A nanobody against the calponin-homology domain of KIN-14H

The nanobody covers a largely helical surface on the calponin-homology domain of the Arabidopsis thaliana kinesin-like protein KIN-14H. Aromatic and aliphatic side chains lie there among arginines and glutamates, next to a loop with acidic residues and accessible backbone.

Target sequence: DLRRYEAARWVRNTLGVVGGRDLPADPSEEDFRIALRSGILLCNVLNRVKPGAVPKVVEAPNDPLVNQDGAALSAFQYFENLRNFLVFVEEMGIPTFEVSDFEKGGKSARIVECVLALKSYRE

Starting nanobody: QVQLQESGGGLVQAGGSLRLSCAASGRTDSIAFMGWYRQAPGKEREFVATIFLIFGTAYADSVKGRFTISRDNAKNTVYLQMNSLKPEDTAVYYCAALGLRNLLRGKPFSEEDLYWGQGTQVTVSS

Numbering runs sequentially along each chain and follows no antibody scheme. All three binding loops, CDR1, CDR2 and CDR3, meet at target F79. CDR2 also covers target V99 and E103, while CDR3 follows the helix past target R83 and N84.

Every complex here is a computed model, and every outcome is a prediction, not a measurement. Each step edits the best nanobody so far, called the reference, and is compared with it.

Step 1. Problem: K107 in CDR3 hydrogen-bonds through its backbone to target R83. What does K107P do? Solution: Predicted affinity decreases, and the edit is dropped. The variant cannot be placed reliably, but proline may distort the backbone that meets R83.

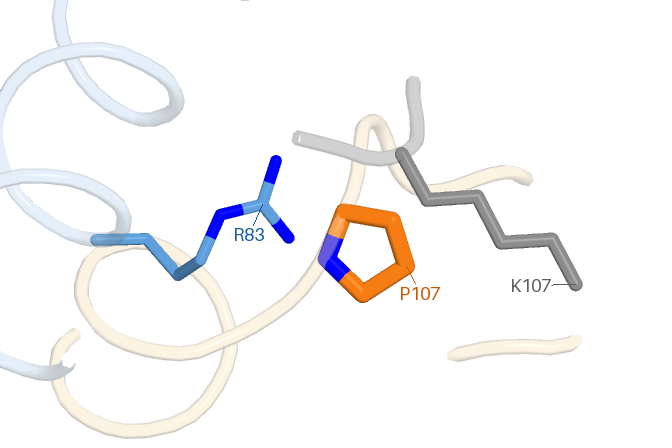
K107P overlaid on the reference pose, with the old side chain gray, the new one orange and target R83 blue. Here and below, any dashes link polar atoms that lie close in one sampled model; only those that persist from model to model count as bonds in the text.

Step 2. Problem: I54 in CDR2 touches target F79, V99, F102 and E103, and its backbone bonds to R37. The backbone of G106 in CDR3 bonds to target N84. How do I54L and G106L fare together? Solution: The pair makes a poorer predicted binder, so the reference stays. No dependable pose emerges. Leucine may not fit where glycine sits, though this step cannot separate the edits.

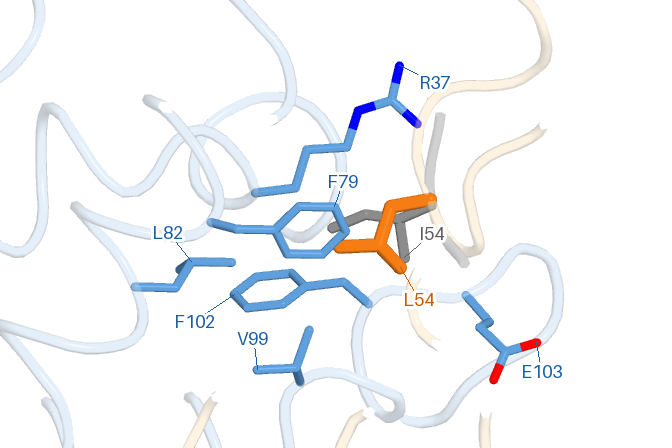
I54L among target R37, F79, V99, F102 and E103.

Step 3. Problem: What happens when G106Q alone replaces that glycine beside target N84? Solution: The modelled interaction gets weaker, and glycine stays. The variant's placement is uncertain. Since both polar and nonpolar replacements have now accompanied a decline, the loop plausibly needs glycine's small size or backbone freedom.

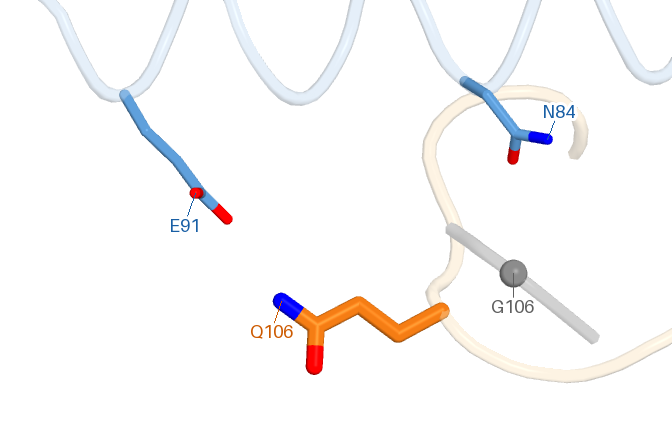
G106Q overlaid on the reference pose, near target N84 and E91.

Step 4. Problem: In CDR3, L100 rests on target F79 and V99, while F109 lies against target F76, F79, E80 and R83. What follows from L100H with F109M? Solution: By the model, the variant is less likely to bind, and it is set aside. Its contacts are unresolved. Either a polar ring on a greasy patch or the loss of phenylalanine's flat face could be responsible.

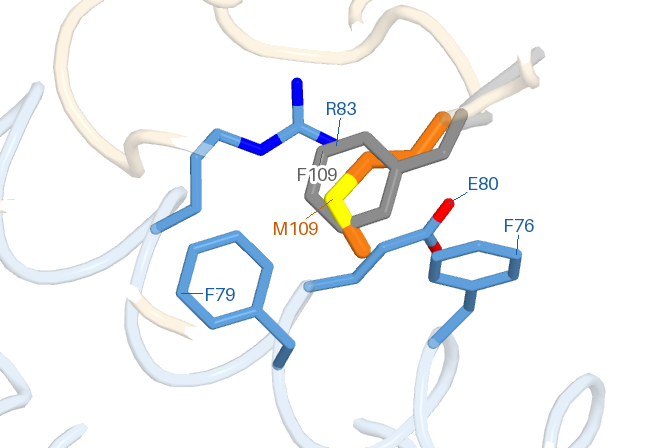
F109M beside target F76, F79, E80 and R83.

Step 5. Problem: Does L100I, which moves the branch point of the side chain lying on target F79 and V99, make a difference? Solution: Predicted affinity is about the same, and the reference stands. Isoleucine keeps those partners and adds target L82 and R83, but binder F109 loses its packing against F79 and R83. The gains and losses may cancel.

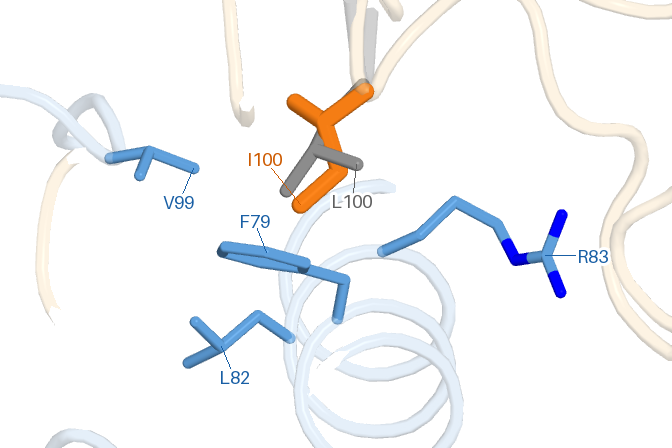
L100I with target F79, L82, R83 and V99.

Step 6. Problem: R101 in CDR3 forms salt bridges with target E90 and E98 and hydrogen bonds to T96 and the F97 backbone. What does R101L bring? Solution: The modelled interaction is about as strong as before, and the edit is not kept. Leucine finds no lasting partner, and the nanobody shifts. Binder F47, L98 and L103 gain contacts with target D69, F76 and F79, respectively, while some CDR2 packing is lost. Binder D29 also escapes the like charge of target E98, so the rearrangement may compensate for the missing bonds.

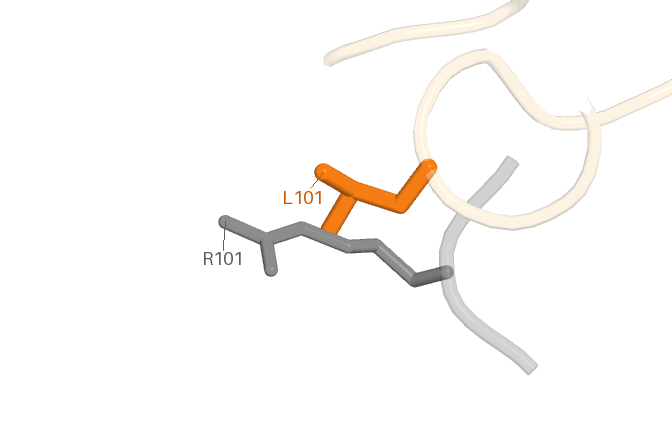
R101L with the earlier binder overlaid on the new pose, and no target residue near enough to draw.

Step 7. Problem: L98 in CDR3 only grazes target F76. How does L98I turn out? Solution: It is predicted to destabilize the complex and is discarded. There is no trustworthy pose, and so faint a contact does not explain the result. Branching nearer the backbone might alter the loop's shape.

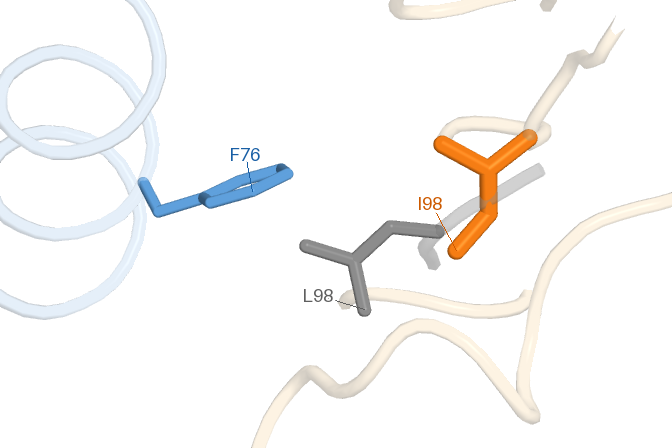
L98I next to target F76.

Step 8. Problem: R105 in CDR3 lies along target N84, V87 and F88 and pairs with E91. What is the effect of R105P? Solution: The variant is about as likely to bind, by the model, so the reference remains. Proline touches only V87, binder R101 loses its hydrogen bonds, and binder F109 leaves target F79. The contacts do not explain why these losses are tolerated.

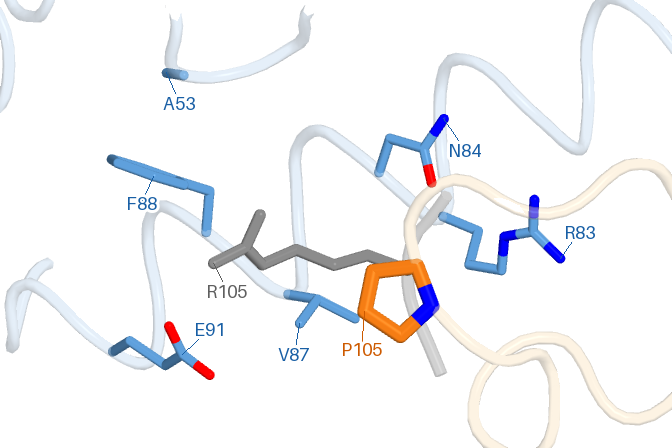
R105P near target N84, V87, F88 and E91.

Step 9. Problem: The ring of binder F109 meets target F76, F79, E80 and R83. What if F109R puts a positive charge there? Solution: Predicted affinity decreases, and phenylalanine is retained. No clear binding arrangement appears. Although arginine could pair with E80, it probably suits the aromatic neighbours and the positive R83 poorly.

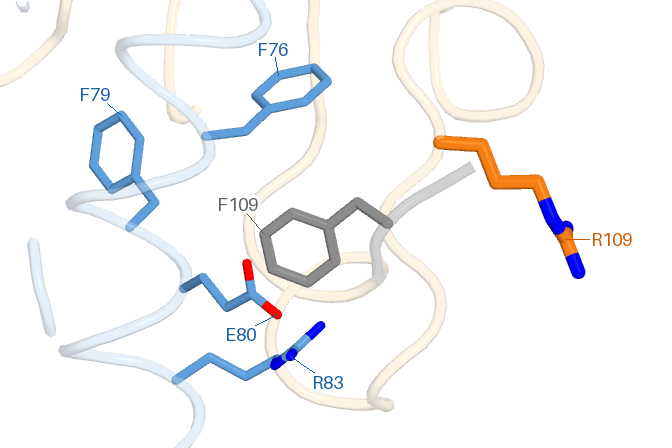
F109R among target F76, F79, E80 and R83.

Step 10. Problem: L53 in CDR2 touches target V99, S100 and E103. What comes of L53E together with F109K, which replaces the ring beside target F79 and R83? Solution: This is a far poorer predicted binder, and neither edit survives. The model settles on no pose. Glutamate may repel E103 and lysine may repel R83, but their shares are unknown.

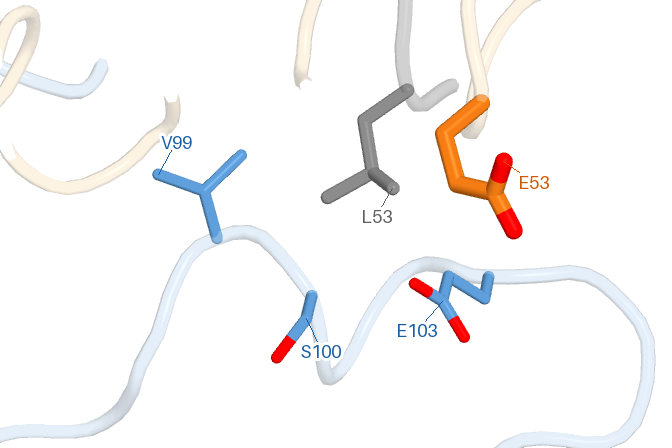
L53E beside target V99, S100 and E103.

Step 11. Problem: In CDR2, I54 contacts target R37, F79, V99, F102 and E103, whereas Y59 has no consistent partner. What do I54L and Y59N do together? Solution: Predicted affinity increases greatly, and this variant becomes the reference. L54 lies against R37, F102 and E103, without the earlier backbone bond, and N59 also lacks a steady partner. These contacts do not account for so large a gain, and neither edit can take sole credit. The result does point toward G106L as the liability in step 2.

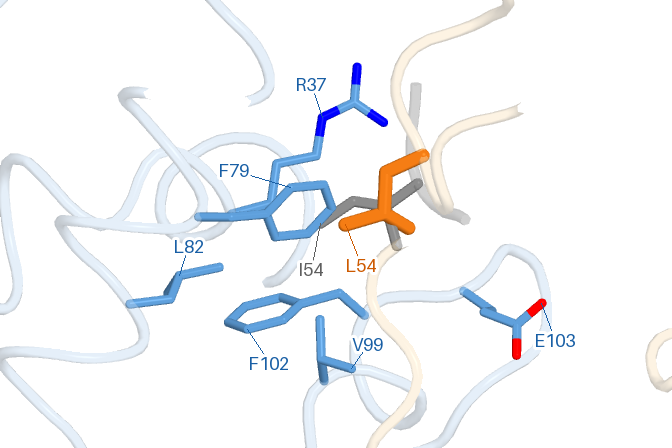
I54L with target R37, F79, V99, F102 and E103.

Step 12. Problem: In this reference, binder F109 touches target F79, E80 and R83, with a backbone hydrogen bond to E80. How does F109P compare? Solution: The modelled interaction gets much weaker, and the edit is rejected. Proline reaches only target F76, and binder R105 comes away from target N84 and F88, although binder L54 and L100 gain some packing. Losing both the aromatic ring and the backbone bond probably loosens CDR3.

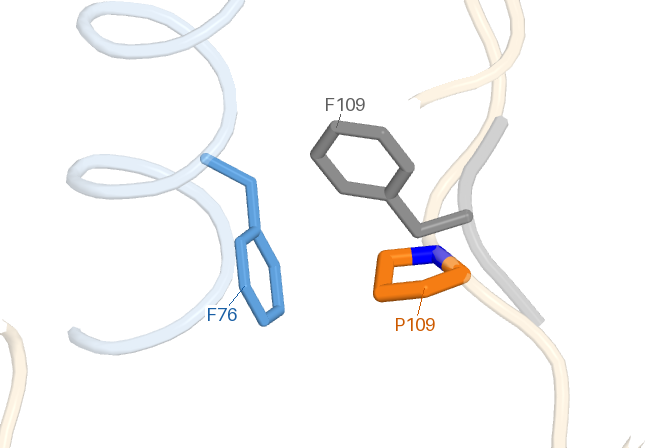
F109P near target F76, with the earlier binder overlaid on the new pose.

Step 13. Problem: D29 in CDR1 sits against the like-charged target E98 and has backbone hydrogen bonding with S100. Binder K107 bonds through its backbone to target R83. What results from D29E with K107D? Solution: The pair is predicted to destabilize the complex severely and is dropped. With no reliable structure, the cause is open: a longer acid may crowd E98, or the charge reversal may disturb CDR3.

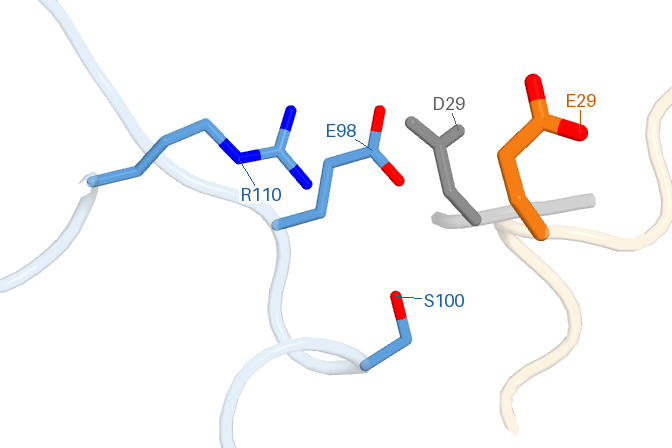
D29E with target E98, S100 and R110.

Step 14. Problem: F55 in CDR2 nestles among target R37, A75, Y78 and F79, and binder G106 bonds to target N84. Where do F55W and G106R lead? Solution: The model rates the variant far less likely to bind, leaving the reference unchanged. Its contacts cannot be assigned. The decline fits the earlier glycine replacements, though the larger ring may contribute.

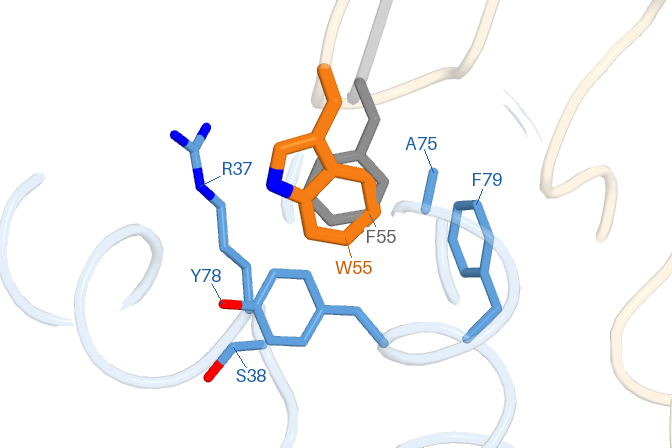
F55W among target R37, A75, Y78 and F79.

Step 15. Problem: R27 in CDR1 forms a salt bridge with target E98. What happens when R27G accompanies F55W, at the site lined by target R37, A75, Y78 and F79? Solution: Predicted affinity decreases sharply, and both edits are left behind. No convincing pose is found. Tryptophan is common to this step and the previous one, which suggests crowding, but removing the salt bridge could also explain the loss.

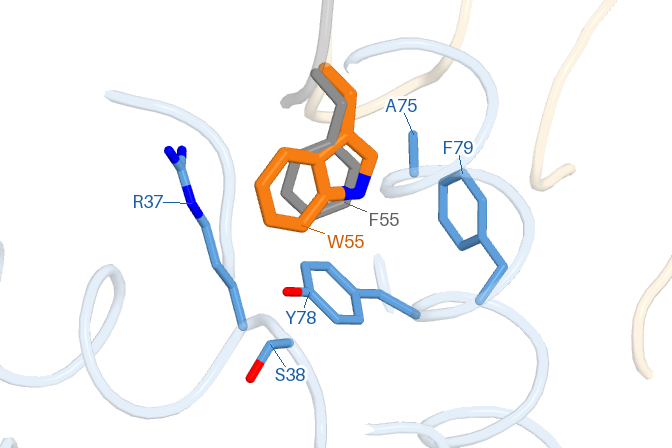
F55W beside target R37, S38, A75, Y78 and F79.

Step 16. Problem: Binder L53 now rests on target V99 and E103. What does L53Y change? Solution: The variant is a better predicted binder and becomes the reference. Tyrosine itself only brushes target F79, V99 and E103. However, binder L54 gains packing on F79 and V99, and binder D29 trades a hydrogen bond to target S100 for a backbone bond to V99. The benefit may therefore come from how the neighbouring residues settle.

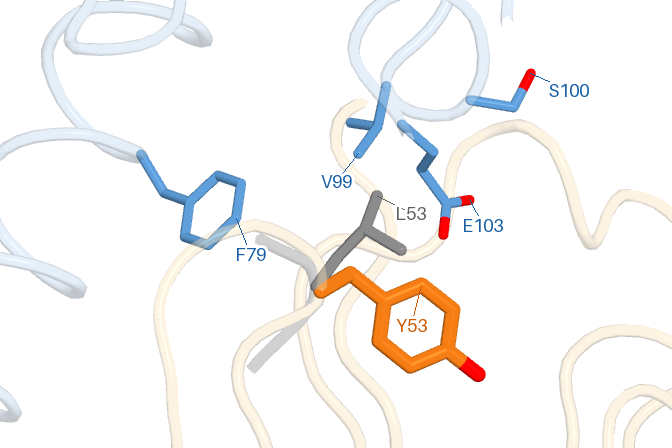
L53Y near target F79, V99, S100 and E103.

The best design overall carries L53Y, I54L and Y59N. It is a far better predicted binder than the start, with moderate confidence in its modelled interface.

Final nanobody: QVQLQESGGGLVQAGGSLRLSCAASGRTDSIAFMGWYRQAPGKEREFVATIFYLFGTANADSVKGRFTISRDNAKNTVYLQMNSLKPEDTAVYYCAALGLRNLLRGKPFSEEDLYWGQGTQVTVSS

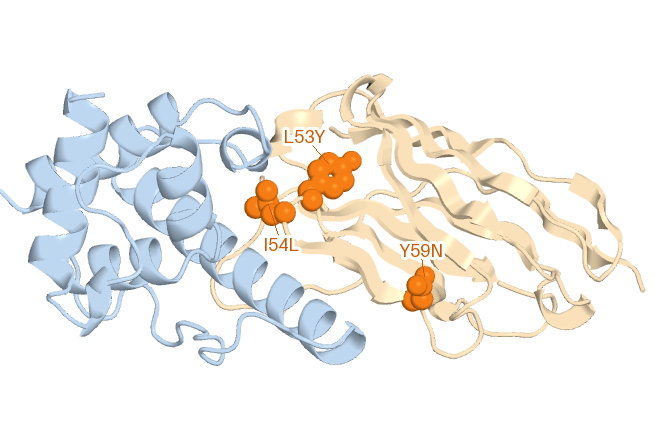
The whole final complex, with the target pale blue, the binder pale orange and the side chains that differ from the start as orange spheres.

What does this target want from a binder? The predictions favor nonpolar cover around target F79, supplied by binder A32, F52, L54, F55, L100 and F109. In CDR2 they favor tyrosine at 53, and leucine at 54 in combination with asparagine at 59. In CDR3, position 100 accepts leucine or isoleucine, while 98 prefers leucine, 106 glycine and 109 phenylalanine. The backbone of binder L104, G106, K107 and F109 hydrogen-bonds to the helix bearing target E80, R83 and N84.

Around this core, binder R27, K64, R71, R101 and R105 pair with the target's acidic residues, although R101L and R105P are each tolerated. The predictions argue against proline at binder 107 or 109, a positive charge at 109 and a bulky side chain at 106. They also cast doubt on R27G, D29E, L53E, F55W, L100H, K107D and F109M, though these appear only in paired edits.